# Designing an antibody against a putative pre-16S rRNA nuclease

The target is a putative pre-16S rRNA nuclease from unclassified Acidobacteriota.

Target sequence: MEKMRVMALDVGEKTIGIAISDDLLMTAQSRPTLRRTNFDADMRHLRRLVEENEVQEVVVGNPLHMTGREGRQSKKAAAFARRLSEMIGIRVVMWDERLTSVAAEEHLRDLGLKWRQRRKHIDQIAAMLILQNYLENRRA

Starting antibody Fv, numbered sequentially along each chain: VH: EVQLAESGGGLVQPGGSLRLSCAASGFTFSSYIMHWVRQVTGNGLEWVSTIALMGFTYYSDSVKGRFTVSRENAKNALFLQINGLRAGDTAVYYCARNMLGEDFGFDLWGRGTLVTVSS VL: DIQMTQSPSSLSASLGDRVTITCRASQTIYSYLNWYQQKPGKAPKLLIYGASSLQIGVPSRFSGSGSGTDFTLTISSLQPEDFATYYCQQTKIPLRPTFGQGTRLEIK

Predicted structure:
Amino acid sequence: MEKMRVMALDVGEKTIGIAISDDLLMTAQSRPTLRRTNFDADMRHLRRLVEENEVQEVVVGNPLHMTGREGRQSKKAAAFARRLSEMIGIRVVMWDERLTSVAAEEHLRDLGLKWRQRRKHIDQIAAMLILQNYLENRRA
Amino acid sequence: EVQLAESGGGLVQPGGSLRLSCAASGFTFSSYIMHWVRQVTGNGLEWVSTIALMGFTYYSDSVKGRFTVSRENAKNALFLQINGLRAGDTAVYYCARNMLGEDFGFDLWGRGTLVTVSS
Amino acid sequence: DIQMTQSPSSLSASLGDRVTITCRASQTIYSYLNWYQQKPGKAPKLLIYGASSLQIGVPSRFSGSGSGTDFTLTISSLQPEDFATYYCQQTKIPLRPTFGQGTRLEIK
Repeated sequence: MEKMRVMALDVGEKTIGIAISDDLLMTAQSRPTLRRTNFDADMRHLRRLVEENEVQEVVVGNPLHMTGREGRQSKKAAAFARRLSEMIGIRVVMWDERLTSVAAEEHLRDLGLKWRQRRKHIDQIAAMLILQNYLENRRA
Repeated sequence: EVQLAESGGGLVQPGGSLRLSCAASGFTFSSYIMHWVRQVTGNGLEWVSTIALMGFTYYSDSVKGRFTVSRENAKNALFLQINGLRAGDTAVYYCARNMLGEDFGFDLWGRGTLVTVSS
Repeated sequence: DIQMTQSPSSLSASLGDRVTITCRASQTIYSYLNWYQQKPGKAPKLLIYGASSLQIGVPSRFSGSGSGTDFTLTISSLQPEDFATYYCQQTKIPLRPTFGQGTRLEIK
């Protein structure tokens, strides 16, 4: 059976949050955060996940300013997405994440986690929320 | 002047092998994702293989395990090693360039090279 | 795989006619649909990408429309050089792209 999973990335300077969908494109599951070392190593890690999970599309969160204007972080995310697509050959889509970090922090706060533990999980939650939002909007 | 040119086709017996080549000119070959597409005479187009910039490769199910795509950027060349050939592999083989940006249109094609697998 | 079905399989039309060719996907491909033209003995040529974006150098009489599962290629005024076979291609899954079976366009 062909798998058609989607992987979402929350790209930061030192880490990349990762989530991968089920093969029906209904739910999102977080994966261990990638601690970045160098571009080539990061690409090989992501390619392995793409291959092992039969990922057909990647979604990269787009950290636009709340006004919708592209800032420095958004340009870095877009450049990362373009390079990822070129290096691996997979479709990479930018997806608006203006409120996902806030939602992730609120979600973790609702669970009562300490501030240090919230930081550890925030990348994973953000990637999962990006993916869930993408999957829900593409179904509609 | 921007062009792709395939070569290496020919007549081969079942189970045989060929190495197809695709020469690129007039553009920065190393910046592009490249594809192989084949067309059986009188029939439609079938994607065969893709190679990305880090050398990651992808194959259609019909050729996986038998075909190997590669590139030599210093020579502006794309290759397809085709092994274990069957009658169903008889086709014109095209190399194609993926457009830049977020789209996956094949914006440049070679003229194709004919592979004939004798029965 | 995502199946792409074109209609009609062949079509005869007169110069100056408005010609419409359709392509249906077996599942939504959003707008990730390309159109190609192929003349006898020649390689395909990209006409339209992203369902409706015209490739550089393609005459403005060509246009594409549609999203989801149903797509249309239109030639607003048929010219002698438009005799060809036309193929649609989905790239929703770019590492498993599929083509329609083609539509042969002939002059009446």

All structures and binding effects described here are predicted by computation, not measured.

## The light-chain edge near Met4

The first trial, light-chain K92S, ranks level with the starting design. Lys92, in CDR-L3, only grazes the target's Arg91, and serine is just as marginal beside Met4 and Arg91. Neither side chain appears to contribute much, and the starting design remains the incumbent.

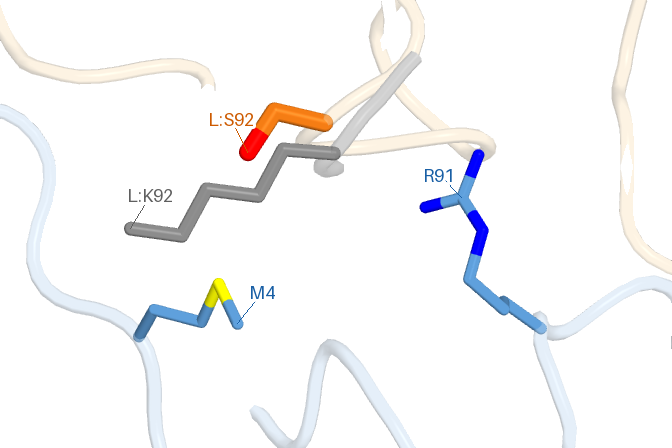
Light-chain K92S beside target Met4 and Arg91, with the old side chain in gray, the new one in orange and target residues in blue. Only one of the repeated predictions is pictured each time, with dashes for its possible hydrogen bonds; the description keeps to bonds found in a majority of the models.

## CDR-H2 and the target's helices

Heavy-chain Y58K scores far below the incumbent. Tyr58 lies against the target's Arg47 and Ile88, hydrogen bonding to the arginine and to the backbone of Ile88. With lysine, no reliable complex is predicted. Giving up the ring and hydroxyl while placing a positive charge near Arg47 is a plausible cause.

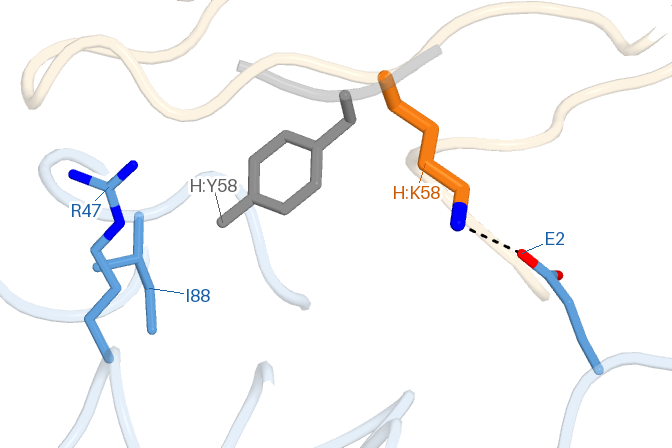
Heavy-chain Y58K with target Glu2, Arg47 and Ile88.

Next comes heavy-chain L53G, which ranks higher and becomes the incumbent. Leu53 rests on the target's Glu86 and Met87, and glycine keeps only the backbone hydrogen bond to Glu86. Elsewhere, heavy-chain Ile33, Phe104 and Glu102 gain contact with target Gly89, Ile90 and Arg91, respectively, while heavy-chain Tyr58 loses its packing on Ile88 and light-chain Thr91 loses a hydrogen bond to Arg91. Glycine may let the binder settle differently, though these mixed changes offer no clear explanation.

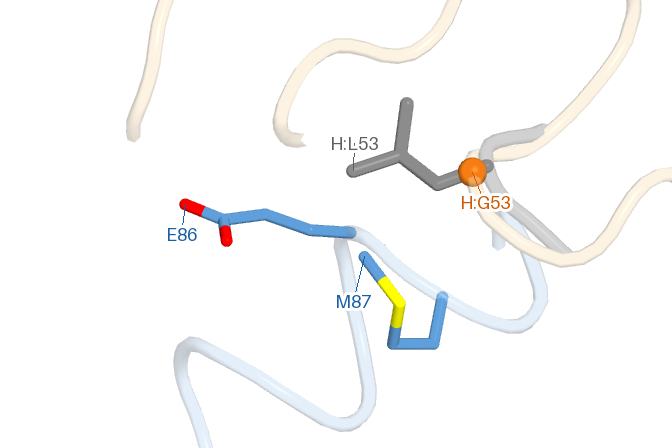
Heavy-chain L53G with target Glu86 and Met87.

## The CDR3 loops, from Glu86 to Arg91

Heavy-chain L100R and light-chain P94T together score above the incumbent, and both are carried forward. In CDR-H3, Arg100 turns a nonpolar contact with the target's Glu86 into a salt bridge. In CDR-L3, Thr94 keeps proline's packing against target Arg91 and adds a hydrogen bond to its backbone. Light-chain Thr91 also recovers its lost bond. Both edits give polar target groups a partner, but their contributions cannot be separated.

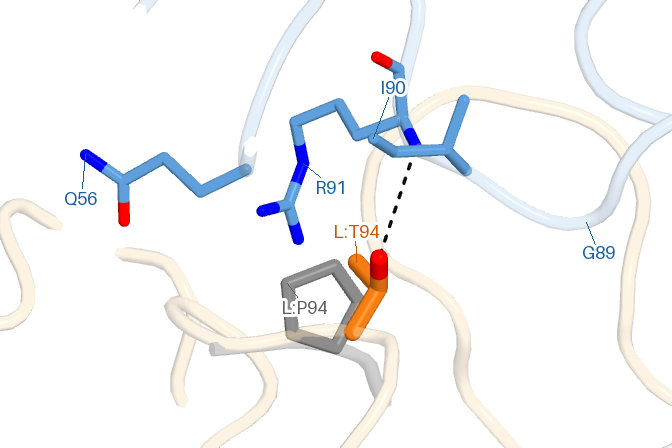
Light-chain P94T with target Gln56, Gly89, Ile90 and Arg91.

The heavy-chain pair S31T and F104K is computed to be unfavorable. Position 31, in CDR-H1, stays at the fringe of the target's Glu86. Phe104 covers the target loop of Gly89, Ile90 and Arg91, whereas lysine keeps only the Arg91 contact and hydrogen bonds to Ser85. Reduced coverage of the loop may be the cost, although neither edit is tested alone.

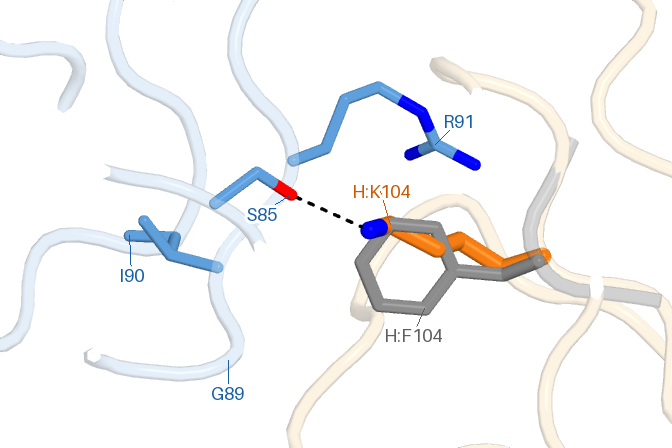
Heavy-chain F104K with target Ser85, Gly89, Ile90 and Arg91.

Combining heavy-chain G53L with light-chain K92V and L95R gives a design that ranks higher. Leucine returns to position 53 and again rests on target Glu86 and Met87. Val92 trades a backbone hydrogen bond to target Arg91 for nonpolar contact with Met4. Where Leu95 only brushed the target's Gly89, Arg95 packs against it, forms a salt bridge with Glu51, and hydrogen bonds to Gln56 and the Val55 backbone.

Light-chain Ile2 and Gln27 also engage target Glu2, while heavy-chain Tyr58 loses its bond to Arg47. The new arginine network is an appealing explanation, but the gain belongs to the three edits as a set. All pass into the new incumbent.

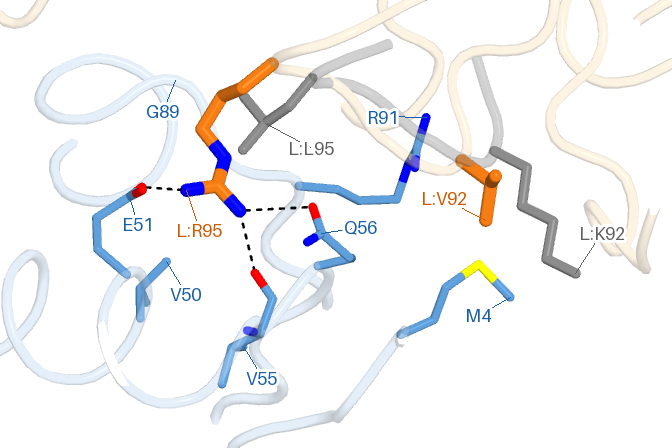
Light-chain L95R and K92V with target Met4, Val50, Glu51, Val55, Gln56, Gly89 and Arg91.

## The helical patch and the Arg91 loop

With heavy-chain M54F and F104D plus light-chain I93H, the design ranks far lower. Met54 lies across the target's Asp40, Met43, Arg44 and Met87, and phenylalanine loses both the Met43 contact and a backbone hydrogen bond to Met87. Asp104 forms a salt bridge with target Arg91 but gives up the ring's packing along the loop. His93 hydrogen bonds to target Gln56 and leaves Glu2.

Heavy-chain Glu102 and light-chain Thr91 each lose a hydrogen bond to Arg91 as well. The new polar contacts seem unable to make up for the lost fit, though no single edit can be blamed.

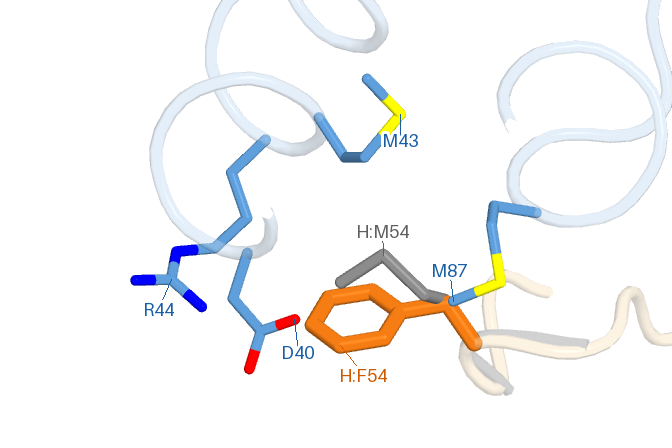
Heavy-chain M54F with target Asp40, Met43, Arg44 and Met87.

Light-chain Y32V, on its own, is computed to be strongly unfavorable. Tyr32, in CDR-L1, lies against the target's Arg91 and hydrogen bonds to Glu57 on a strand. With valine the binder shifts, leaving this position against target Arg44, and heavy-chain Glu102 and Phe104 lose their contacts with Arg91. A short, nonpolar side chain probably cannot span the site, and its effect reaches both chains.

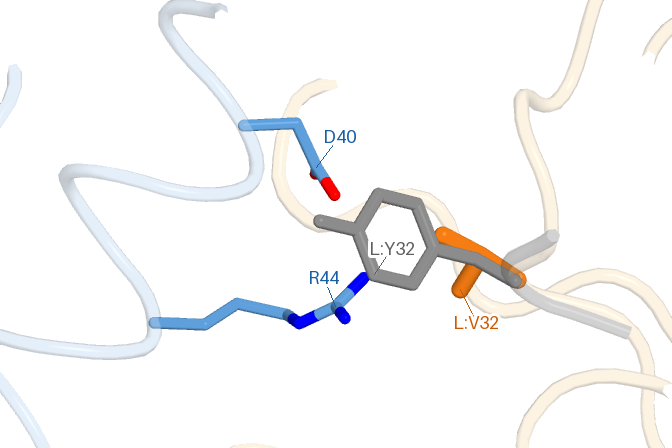
Light-chain Y32V with target Asp40 and Arg44, the old binder laid onto the new pose.

Heavy-chain S31F and E102D together fall far below the incumbent in score. Beforehand, Ser31 is only just in contact with target Glu86, and Glu102 uses its backbone to hydrogen bond to Arg91. The variant has no dependable predicted pose, so the contacts cannot tell us whether the bulky ring, the shorter acid or both are responsible.

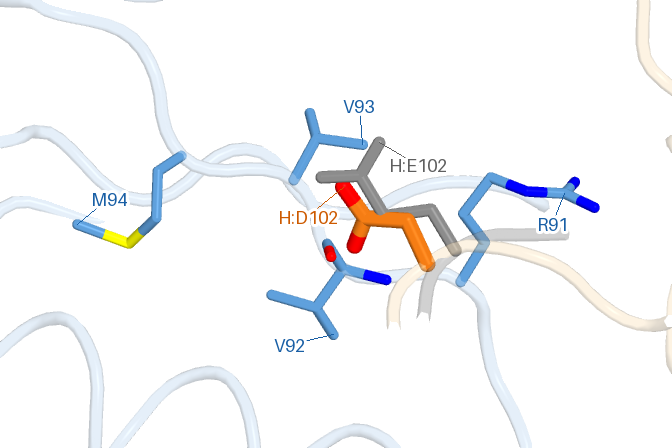
Heavy-chain E102D with target Arg91, Val92, Val93 and Met94, the variant laid onto the earlier design's pose.

Another trial pairs heavy-chain F104L with light-chain Y32F, and it ranks much lower. Both new residues still touch the target's Arg91, but Leu104 loses Gly89 and Ile90, and Phe32 has no hydroxyl to offer Glu57. The backbone bond from heavy-chain Glu102 to Arg91 disappears too. These substitutions look conservative, yet each removes a specific interaction, and either could account for the drop.

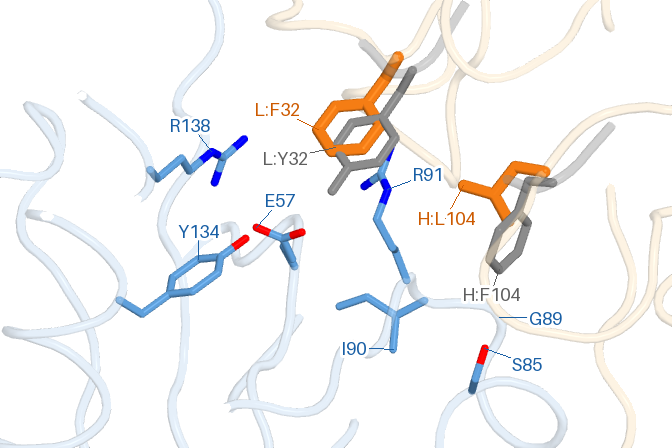
Light-chain Y32F and heavy-chain F104L with target Glu57, Ser85, Gly89, Ile90, Arg91, Tyr134 and Arg138.

## Around Arg47, Glu57 and Arg138

Heavy-chain T57Q scores about the same as the incumbent and is not kept. Threonine and glutamine both sit at the very edge of contact with the target's Arg47. Neighboring heavy-chain Tyr58 regains its hydrogen bond to that arginine, which suggests that this bond adds little here.

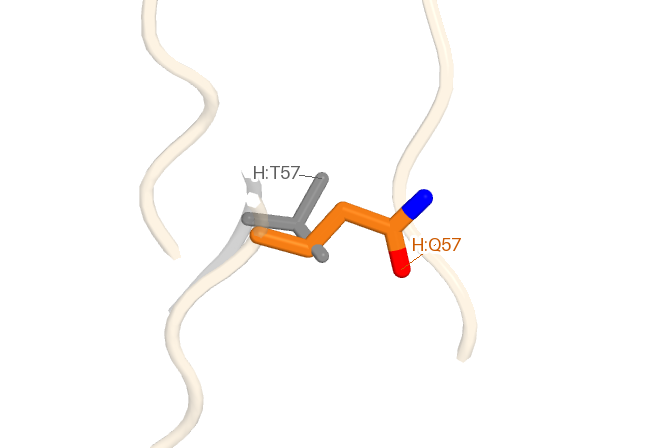
Heavy-chain T57Q, with no target residue close enough to be drawn.

Light-chain Y32R is computed to be roughly neutral, so tyrosine stays. Arginine preserves the packing against target Arg91 and replaces the hydrogen bond to Glu57 with a salt bridge. It also brings positive charge close to the target's Arg91 and Arg138, which may cancel any benefit. Taken with the valine and phenylalanine variants, this points to a need for length and a polar tip that reaches Glu57.

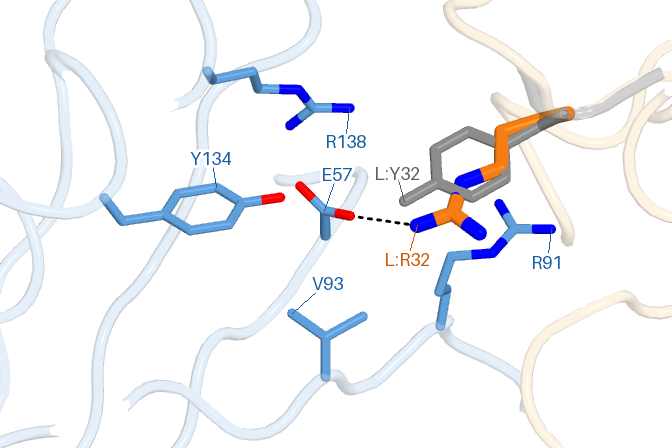
Light-chain Y32R with target Glu57, Arg91, Val93, Tyr134 and Arg138.

Heavy-chain L53K and F56E, made alongside light-chain Y30Q, score well below the incumbent, a large drop. Lys53 gains a salt bridge with target Glu86 but leaves Met87. Glu56 pairs with target Arg47, yet loses phenylalanine's contact with Arg44 and sits near the like-charged Glu51. Gln30 keeps tyrosine's contact with target Arg138 and adds a hydrogen bond.

Meanwhile, heavy-chain Met54 comes away from Asp40, Met43 and Arg44. The combination may be trading valuable nonpolar packing for charge pairs that must compete with water.

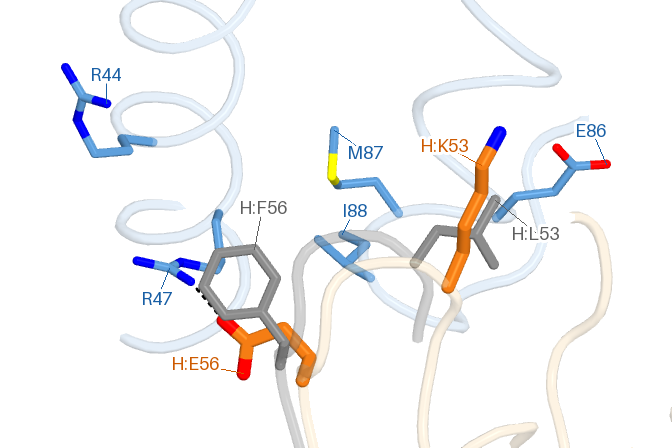
Heavy-chain F56E and L53K with target Arg44, Arg47, Glu86, Met87 and Ile88.

The heavy-chain edits S31K and Y58D are computed to be highly unfavorable together. Ser31 had only a glancing contact with target Glu86, and Tyr58 a hydrogen bond to the Ile88 backbone; neither replacement holds a consistent contact. Farther away, light-chain Arg95 loses its links to Glu51 and Gln56. Although S31K may contribute, poor results with both lysine and aspartate at position 58 suggest that tyrosine's shape and reach matter more than charge.

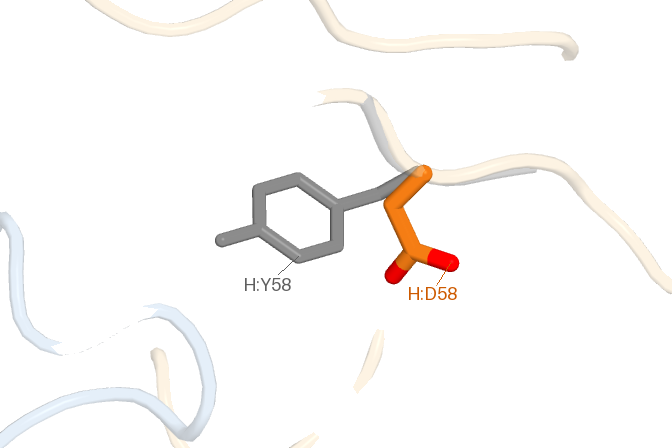
Heavy-chain Y58D, the old binder laid onto the new pose, with no target residue close enough to be drawn.

## The rim and neighboring loop positions

Heavy-chain E102L with light-chain Y30L leaves the ranking essentially unchanged, and the incumbent stands. Leu102 keeps the backbone hydrogen bond to target Arg91 and adds contacts with Ala81, Arg82 and Val92. Leu30 rests on target Arg138, as tyrosine did. Unless the two effects cancel, both positions appear tolerant, which makes sense for a residue such as heavy-chain 102 that bonds through its backbone.

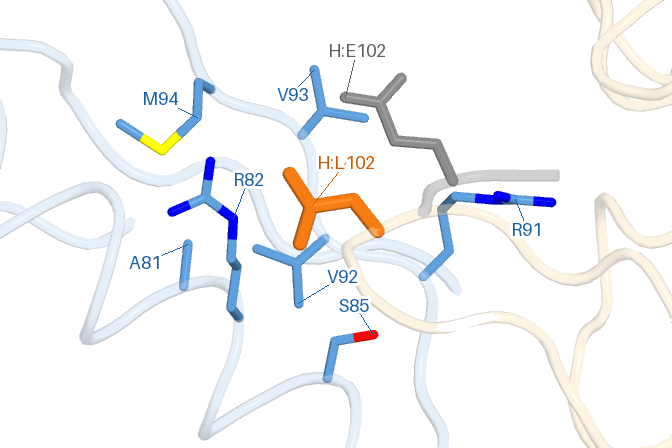
Heavy-chain E102L with target Ala81, Arg82, Ser85, Arg91, Val92, Val93 and Met94.

Heavy-chain I33L and A52S, combined with light-chain I93P, rank far beneath the incumbent. In the incumbent, Ile33 contacts target Glu86, Ala52 sits on Ile88, and Ile93 touches Glu2 and Gln56. The variant's placement is too uncertain to read new contacts from. A hydroxyl beside Ile88 or a proline constraining CDR-L3 could be harmful, but the cause remains unresolved.

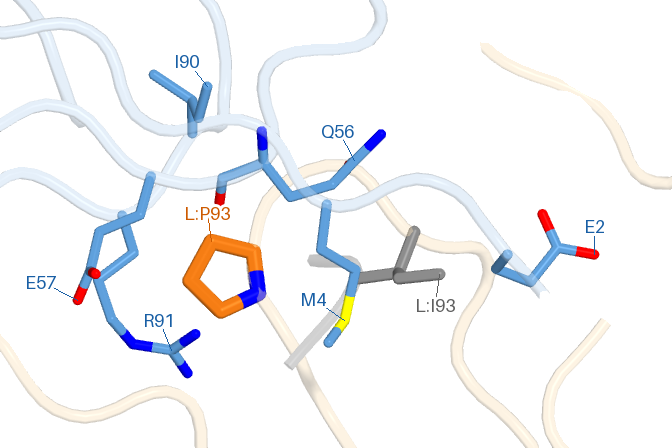
Light-chain I93P with target Glu2, Met4, Gln56, Glu57, Ile90 and Arg91, the variant laid onto the earlier design's pose.

## What this target wants from a binder

The best design is the incumbent from the sixth trial, which ranks far above the start and has a confidently predicted interface. It carries heavy-chain L100R and light-chain K92V, P94T and L95R, with heavy-chain position 53 back at leucine.

Final sequence: VH: EVQLAESGGGLVQPGGSLRLSCAASGFTFSSYIMHWVRQVTGNGLEWVSTIALMGFTYYSDSVKGRFTVSRENAKNALFLQINGLRAGDTAVYYCARNMRGEDFGFDLWGRGTLVTVSS VL: DIQMTQSPSSLSASLGDRVTITCRASQTIYSYLNWYQQKPGKAPKLLIYGASSLQIGVPSRFSGSGSGTDFTLTISSLQPEDFATYYCQQTVITRRPTFGQGTRLEIK

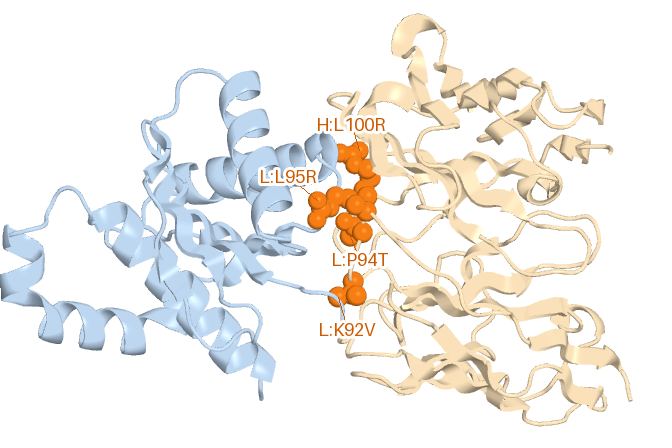
The whole final complex, with the target in pale blue, the binder in pale orange and side chains that differ from the start as orange spheres.

The predictions favor a largely nonpolar CDR-H2 surface against the target's helices, with Ala52, Met54 and Phe56 covering Met43, Arg44, Arg47, Met87 and Ile88, and Tyr58 reaching the Ile88 backbone. Heavy-chain position 53 accepts leucine or glycine, both of which keep the backbone bond to Glu86.

Both chains converge on the target's Arg91. Here the predictions favor an aromatic ring at heavy-chain 104, an intact backbone bond from heavy-chain 102, small hydrogen-bonding threonines at light-chain 91 and 94, and a long side chain at light-chain 32 that also bonds to Glu57. Arginines at heavy-chain 100 and light-chain 95 suit the acidic Glu86 and Glu51, and light-chain Val92 suits Met4, although each arrives as part of a group of edits.

The clearest things to avoid are a charged replacement for heavy-chain Tyr58 and a short, nonpolar residue at light-chain 32. Every variant that replaces heavy-chain Phe104 also ranks lower, though always with other edits present. Overall, the predictions favor adding salt bridges where the surrounding packing survives.